# Side-chain replacements in a minibinder against a carboxymuconolactone decarboxylase family protein

The starting design is an 87-residue minibinder that rests mainly on its second and third helices against a largely helical target, a bacterial protein of the carboxymuconolactone decarboxylase family. All structures and binding effects described here are computed, not measured.

Target sequence: MSSRIPLPTDPSVPKYGTPVDFAVAAFAAAVVRQRALDPTTTELVRLRCARVHDCRLCQSVRNVEAGEVDESLATQVDHHETSVLSERHRVALRLTDAMILDPSAADEALRADARRLFTETEIAELLLDVVKWSQQKASVALRIEVAPREGLSELSFDADGQARVGGAL

Starting binder sequence: HKDDDDDDFDDEEIEKFFKELEEAFDKYNGDDDVAFYIFFQYERQQFKRAKKNPDARELFKLLFKKLKKIFEEAFEEAEKKFKKKKQ

The predicted pose of the binder on its target:
């Protein structure tokens, strides 16, 4: 039985015991503070990452700021190219897959669609979100990313961008 | 137009960034940080894959500009917090 170590109540204490803890946490928080991308797109990208990485913890949480993402919508990330998601959301998930799986597969059509549907700032933020969620790949490989309960839990971020897994949904 | 390929996606700059990150990781002698070592080696490989394709290169240029700045700031913050803790 191993899970991510809960954050201490004192935020000055390193989670993993090294200065790298602070750098990783500062990076993750800084990415969350980038707010050009809308919360619905951000959460769909997060959920696609969770599916591709097969992260149990990541799949078990839902961002409280993305109220439009109900479970019907959340399941669409599994087959996003043929889904009922909007064109903007489908292109966001194509970008997500390219970044996670094989960036060399990003073709002219994807680039053109991305630039048509998103600003450069939104594209940069979307890809940064994917980089941030890729931090979980190591936790999955070590099998330490255990969900806190059988059902869904709240995910929220404070003003500094620090994540909190809260109560049951 | 390989003569003008210096403007937006500098392979040497990207490799330097990942080498500096690897050196920072090694400096802290973090055996318990294997997860983070795997993470940034994975990202380094994604940038190598992106350079094979000009459309991917363009998208990753947008990413790299912001990624480098945010990581550099994160390491500065981490060093300040680590030095403050030693006091």
């Amino acid at each position: 039985m191993s899970s991510r170590i809960p954050l201490p109540t004192d935020p000055s204490v390193p989670k993993y015991g090294t200065p790298v803890d602070f750098a990783v946490a500062a990076f993750a928080a800084a990415v969350v503070r980038q707010r050009a991308l809308d919360p619905t797109t951000t959460e769909l990208v997060r959920l696609r990452c969770a599916r591709v990485h097969d992260c149990r913890l990541c799949q078990s949480v839902r961002n409280v700021e993305a109220g439009e993402v109900d479970e019907s919508l959340a399941t669409q990330v599994d087959h996003h190219e043929t889904s009922v998601l909007s064109e903007r959301h489908r292109v966001a998930l194509r970008l997500t897959d390219a970044m996670i799986l094989d960036p060399s597969a990003a073709d002219e059509a994807l680039r053109a669609d991305a630039r048509r549907l998103f600003t450069e700032t939104e594209i940069a933020e979307l890809l940064l979100d994917v980089v941030k969620w890729s931090q979980q790949k190591a936790s999955v490989a070590l099998r330490i990313e255990v969900a806190p309960r059988e059902g869904l839990s709240e995910l929220s971020f404070d003003a500094d961008g620090q994540a909190r897994v809260g109560g049951a949904l | 137009h390989k003569d003008d390929d210096d403007d937006d996606f500098d392979d040497e700059e990207i490799e330097k960034f990942f080498k500096e990150l690897e050196e920072a990781f090694d400096k802290y002698n973090g055996d318990d940080d294997v997860a983070f070592y795997i993470f940034f080696q994975y990202e380094r490989q994604q940038f190598k894959r992106a350079k094979k394709n000009p459309d991917a290169r363009e998208l990753f240029k947008l990413l790299f500009k912001k990624l480098k700045k945010i990581f550099e700031e994160a390491f500065e913050e981490a060093e300040k917090k680590f030095k403050k803790k030693k006091q």

The binder's second helix lies along target Val131 to Ala138 and reaches Met99 to Pro103. Its third runs from target Arg111, past Ile123 and Leu128, to Phe27 and Phe22. Every replacement is made in the binder, on the best design so far.

## 1. Leu62 to Tyr

Binder Leu62, in the third helix, packs against target Glu120 and Ile123. Replacing it with tyrosine is predicted to diminish binding. The ring meets Ala124 and hydrogen-bonds to the Glu120 backbone but leaves Ile123, while binder Glu43 and Asn53 lose hydrogen bonds. The larger side chain may shift the binder.

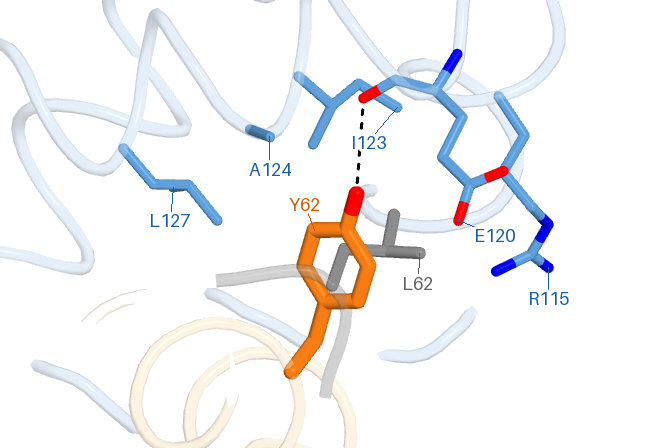
Leu62 to Tyr near Glu120, Ile123 and Ala124, with the old side chain gray, the new one orange and target residues blue. Each close-up shows one of several predicted models, with close polar atoms joined by dashes; the text counts only contacts that most of the models share.

## 2. Gln46 to Asn and Leu62 to Ile

Gln46, in the second helix, hydrogen-bonds to the backbone of target Met99 and Ile100; Leu62 touches Glu120 and Ile123. With asparagine and isoleucine in their places, predicted binding is greatly reduced, and no reliable complex emerges. Shorter reach at 46 or altered branching at 62 could be responsible.

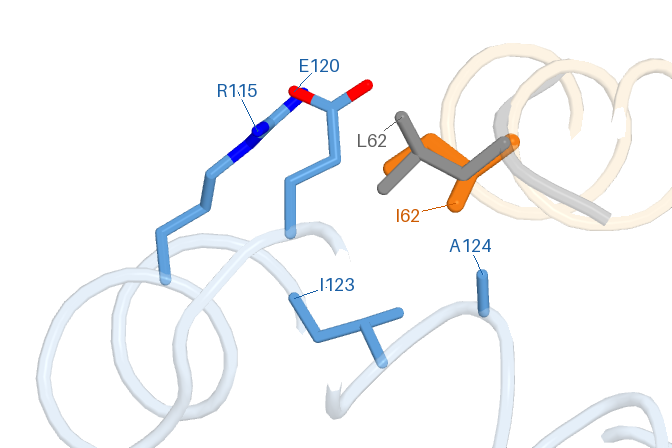
Leu62 to Ile beside target Glu120, Ile123 and Ala124.

## 3. Leu62 to Arg

Arginine replaces the leucine lying against target Glu120 and Ile123. This variant underperforms badly in silico, and its placement is uncertain. Although arginine could in principle pair with Glu120, the site seems to prefer leucine's nonpolar shape.

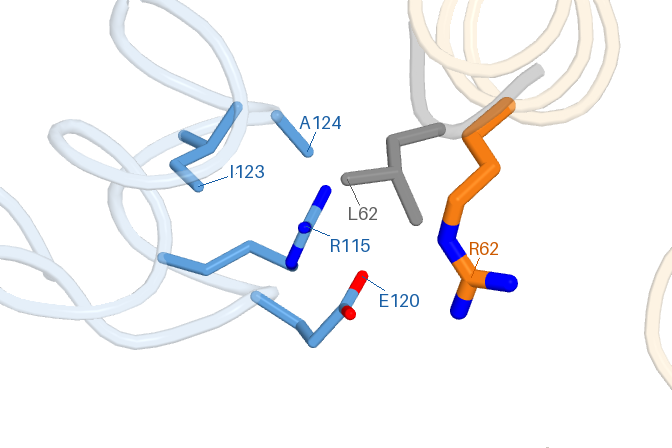
Leu62 to Arg near target Arg115, Glu120 and Ile123.

## 4. Leu62 to Thr

The same leucine, beside target Ile123, becomes threonine. The replacement is predicted to be very harmful, leaving no dependable binding geometry. Threonine is shorter, more polar and less suited to helices, so it probably cannot reproduce leucine's fit.

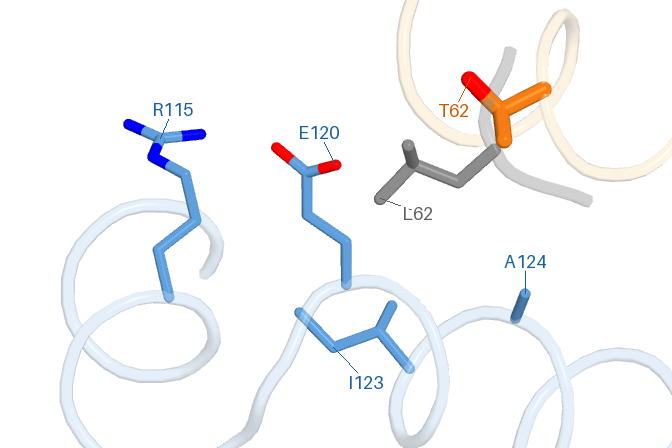
Leu62 to Thr with target Glu120, Ile123 and Ala124.

## 5. Asp55 to Trp and Leu63 to Ile

In the third helix, Asp55 forms a salt bridge with target Arg111, and Leu63 contacts Met99, Leu127, Leu128 and Val131. When they become tryptophan and isoleucine, the modelled interaction gets weaker. Trp55 reaches target Leu95, Leu110 and Ala114 but cannot form the bridge, and Ile63 retains only Leu127. Either loss might outweigh the added packing.

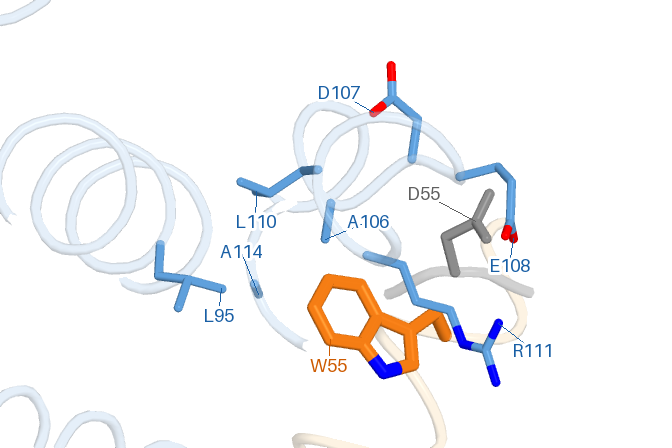
Asp55 to Trp among target Leu95, Leu110, Arg111 and Ala114.

## 6. Lys52 to Ala

Lys52, at the end of the second helix, only grazes target Ser104. Shortening it to alanine is predicted to diminish binding sharply, and the binder cannot be placed with confidence. So marginal a contact does not explain the result.

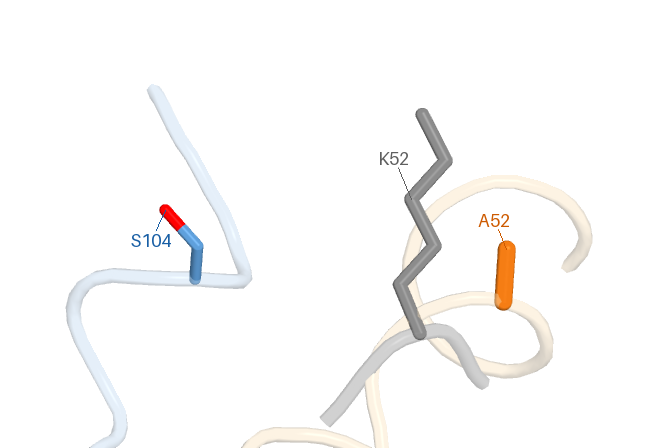
Lys52 to Ala near target Ser104.

## 7. Ala35 to Glu

Ala35, early in the second helix, rests on target Ala138. Glutamate here is predicted to boost binding and is carried forward. It keeps that contact, forms a salt bridge with Lys15 and hydrogen-bonds to Tyr16 and Ser139. Its carboxylate apparently satisfies polar groups beyond alanine's reach.

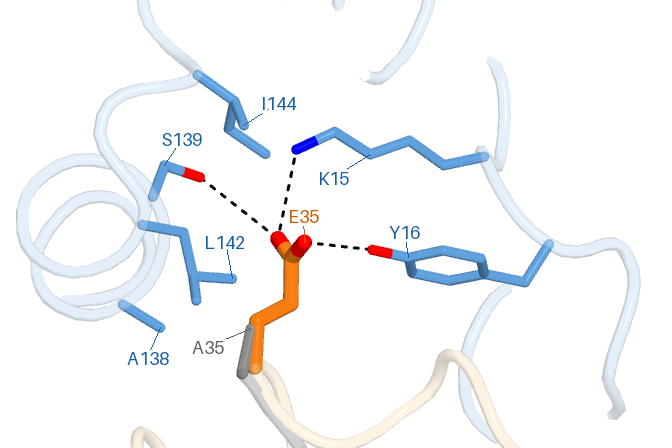
Ala35 to Glu among target Lys15, Tyr16, Ala138 and Ser139.

## 8. Ile70 to Leu

Ile70, in the third helix, touches target Phe27 and Gln34. The leucine variant outperforms the best design so far in silico and succeeds it. Leu70 keeps Phe27 and exchanges Gln34 for Ala30, Val31 and Leu128. Branching farther from the backbone probably lets it settle into this nonpolar patch.

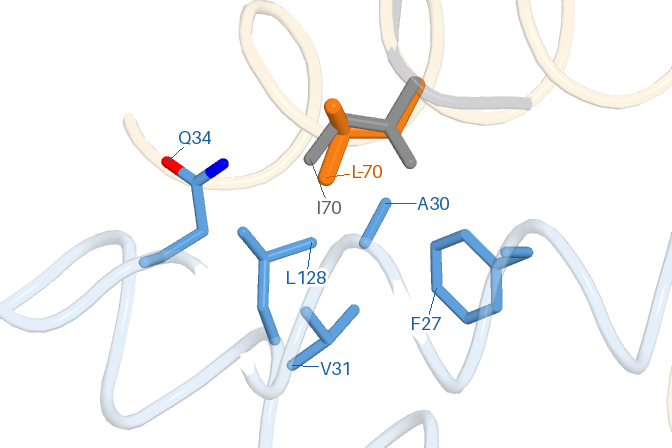
Ile70 to Leu with target Phe27, Ala30, Val31, Gln34 and Leu128.

## 9. Leu67 to Tyr

One helical turn away, Leu67 packs against target Phe27 and Leu128. With tyrosine there, predicted binding is reduced. The ring keeps both partners and adds Val131, but binder Leu70 loses Leu128 and Lys66 loses Ala124, suggesting that the extra bulk displaces its neighbours.

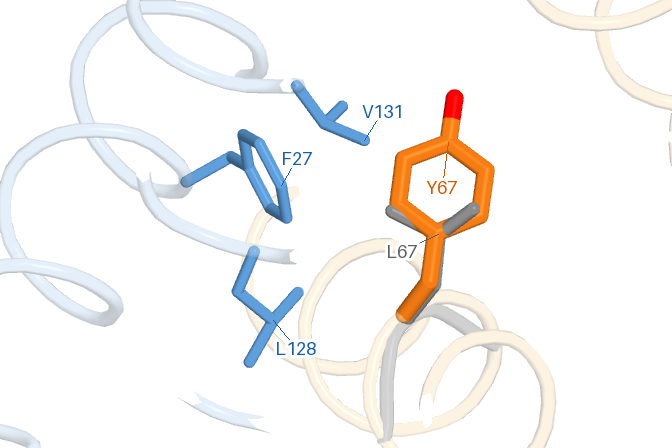
Leu67 to Tyr against target Phe27, Leu128 and Val131.

## 10. Lys66 to Glu

Lys66, in the third helix, lies across target Ala124 and Leu128. Reversing its charge with glutamate is predicted to be harmful. Only Leu128 remains in contact, perhaps because glutamate offers a shorter hydrocarbon stem and brings its charge nearer the nonpolar surface.

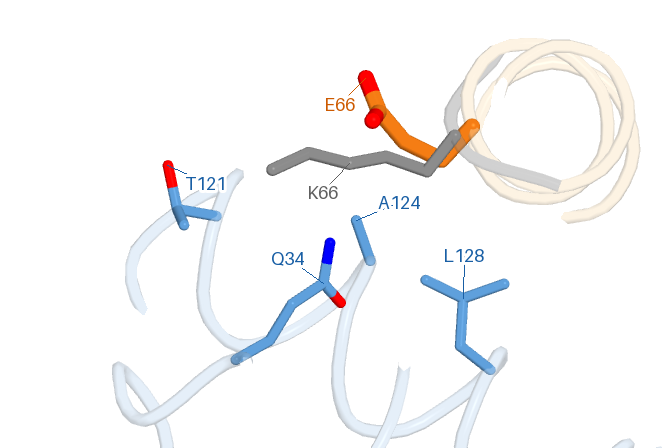
Lys66 to Glu near target Ala124 and Leu128.

## 11. Ala50 to Ser

Ala50, in the second helix, just brushes target Pro103. The serine variant underperforms in silico. Its own contact stays marginal and explains little, although binder Phe40 loses target Val24 and Tyr42 loses Ser134. Serine's lower helix propensity may contribute.

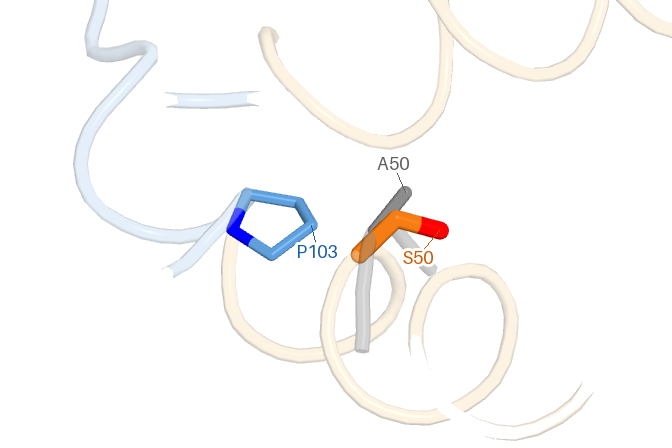
Ala50 to Ser beside target Pro103.

## 12. Phe39 to Tyr and Tyr42 to Thr

In the second helix, Phe39 covers target Val131, Ser134 and Gln135, while Tyr42 touches Ser134 and Lys137 and hydrogen-bonds to the Ile100 backbone. With tyrosine at 39 and threonine at 42, the modelled interaction gets much weaker. Tyr39 keeps its packing and hydrogen-bonds to the Val131 backbone, whereas Thr42 scarcely reaches Lys137. The missing ring is a plausible cause, though neither replacement is isolated.

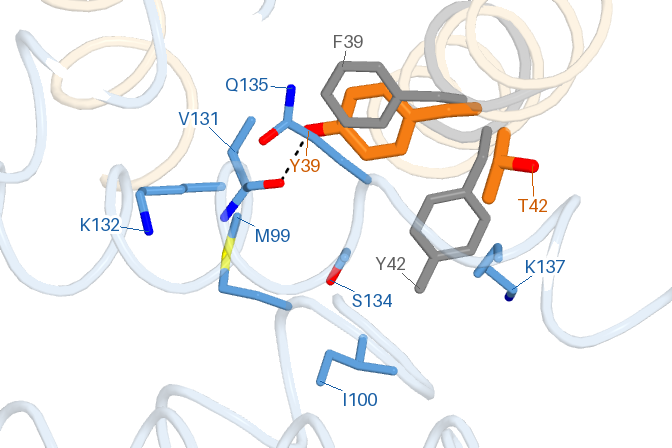
Phe39 to Tyr and Tyr42 to Thr near target Ile100, Val131, Ser134 and Lys137.

## 13. Glu58 to Asp and Phe71 to Met

In the third helix, Glu58 forms salt bridges with target Arg111 and Arg115, and Phe71 meets Phe27. With aspartate and methionine respectively, predicted binding is improved, and both are carried forward. Asp58 gives up the bridges, Met71 keeps Phe27, and binder Tyr42 and Gln46 lose their hydrogen bonds to Ile100. Flexible methionine may fit more easily, but the contacts neither explain the gain nor assign it to one replacement.

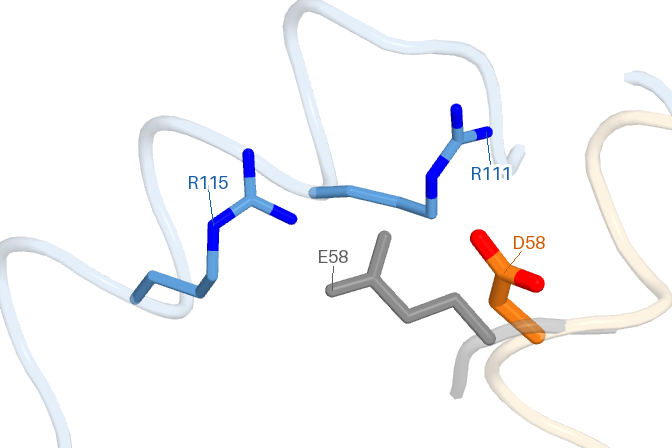
Glu58 to Asp near target Arg111 and Arg115.

## 14. Tyr42 to Phe and Phe60 to Met

Tyr42 now packs against target Ser134 and Lys137, and Phe60, in the third helix, against Met99. Substituting phenylalanine and methionine respectively is predicted to diminish binding. Both keep their partners, with Phe42 adding Ile100 and Met60 adding Pro103. However, binder Val34, Glu35 and Ile38 lose target Leu142, so the pair may loosen the start of the second helix.

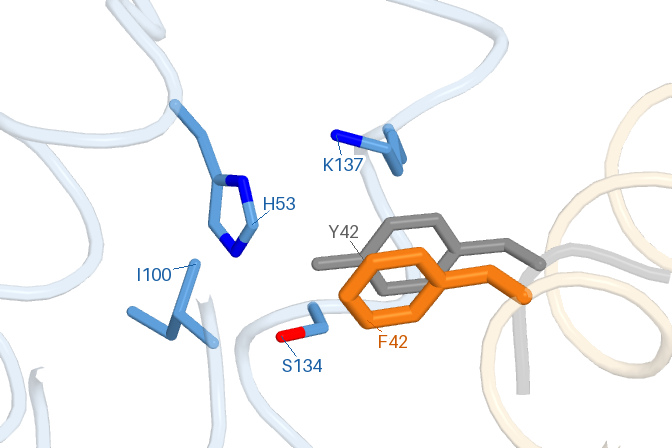
Tyr42 to Phe among target His53, Ile100, Ser134 and Lys137.

## 15. Phe39 to Met

Methionine replaces the ring covering target Val131, Ser134 and Gln135. The modelled interaction gets weaker. Met39 retains Gln135 and finds Val24 but leaves Val131 and Ser134, and binder Glu43 loses its hydrogen bond to Ser134. A flat ring probably covers this surface better than a flexible chain.

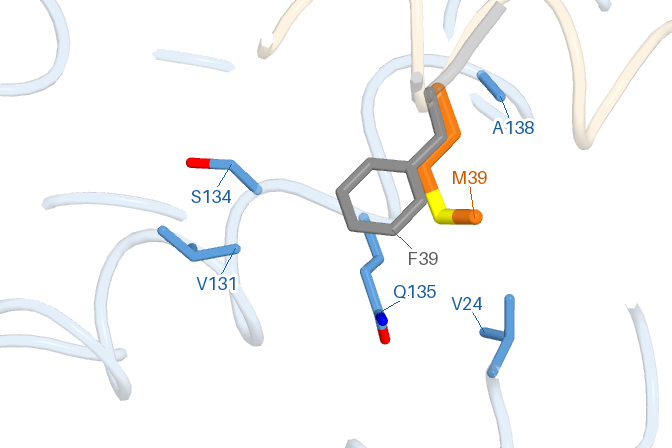
Phe39 to Met with target Val24, Val131, Ser134 and Gln135.

## 16. Ala50 to Ser

Ala50, still at the fringe of target Pro103, becomes serine in the design that now carries Asp58 and Met71. Here the replacement is predicted to be very harmful. Ser50 packs against Pro103, but binder Asp32, Glu35 and Phe36 lose their contacts with target Tyr16. As before, the losses lie elsewhere, hinting at a disturbed second helix without establishing a cause.

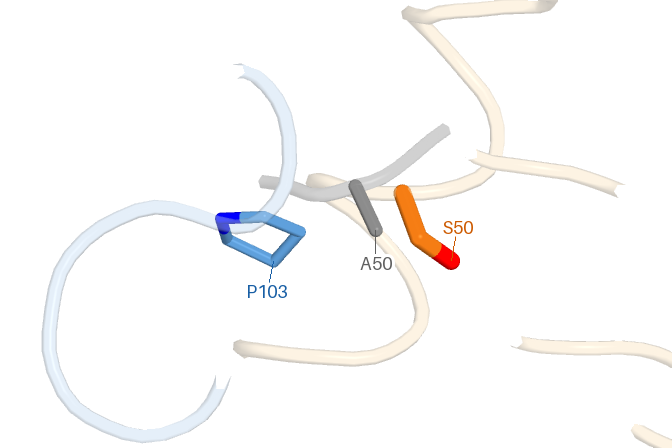
Ala50 to Ser next to target Pro103.

## The final design and the target's preferences

The best design overall is variant 13, which combines Ala35 to Glu, Glu58 to Asp, Ile70 to Leu and Phe71 to Met. Its predicted binding is greatly improved over the start, and its interface is modelled with confidence.

Final binder sequence: HKDDDDDDFDDEEIEKFFKELEEAFDKYNGDDDVEFYIFFQYERQQFKRAKKNPDARDLFKLLFKKLKKLMEEAFEEAEKKFKKKKQ

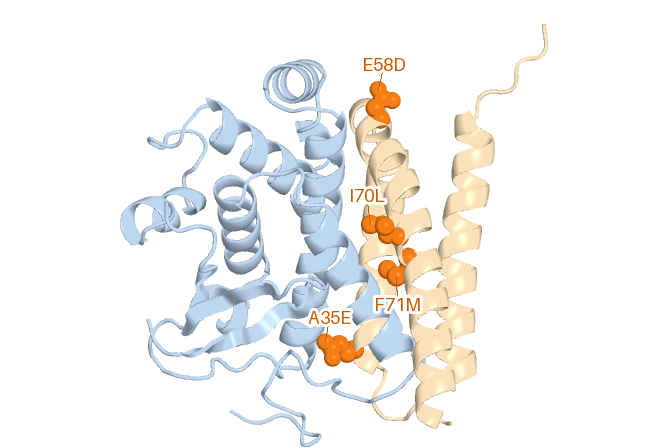
The final complex, with the target pale blue, the binder pale orange and side chains that differ from the start as orange spheres.

The predictions favor a closely fitted nonpolar face on the binder's third helix: leucine at 62 against target Ile123, and at 67 and 70 against Phe27. Leu63, on target Leu127, Leu128 and Val131, belongs to this face, and Lys66 appears to extend it with its long stem. On the second helix, they favor phenylalanine at 39 over target Val131 and Ser134, and glutamate at 35 to engage Lys15, Tyr16 and Ser139.

Evidence for keeping binder Tyr42, Gln46, Asp55, Phe60 and Leu63, and for adopting Asp58 and Met71, comes only from paired replacements. Salt bridges from position 58 appear dispensable.

The predictions argue against tyrosine at binder positions 62 and 67, arginine or threonine at 62, glutamate at 66 and methionine at 39. They also favor keeping Ala50 and Lys52, although both make little direct contact with the target.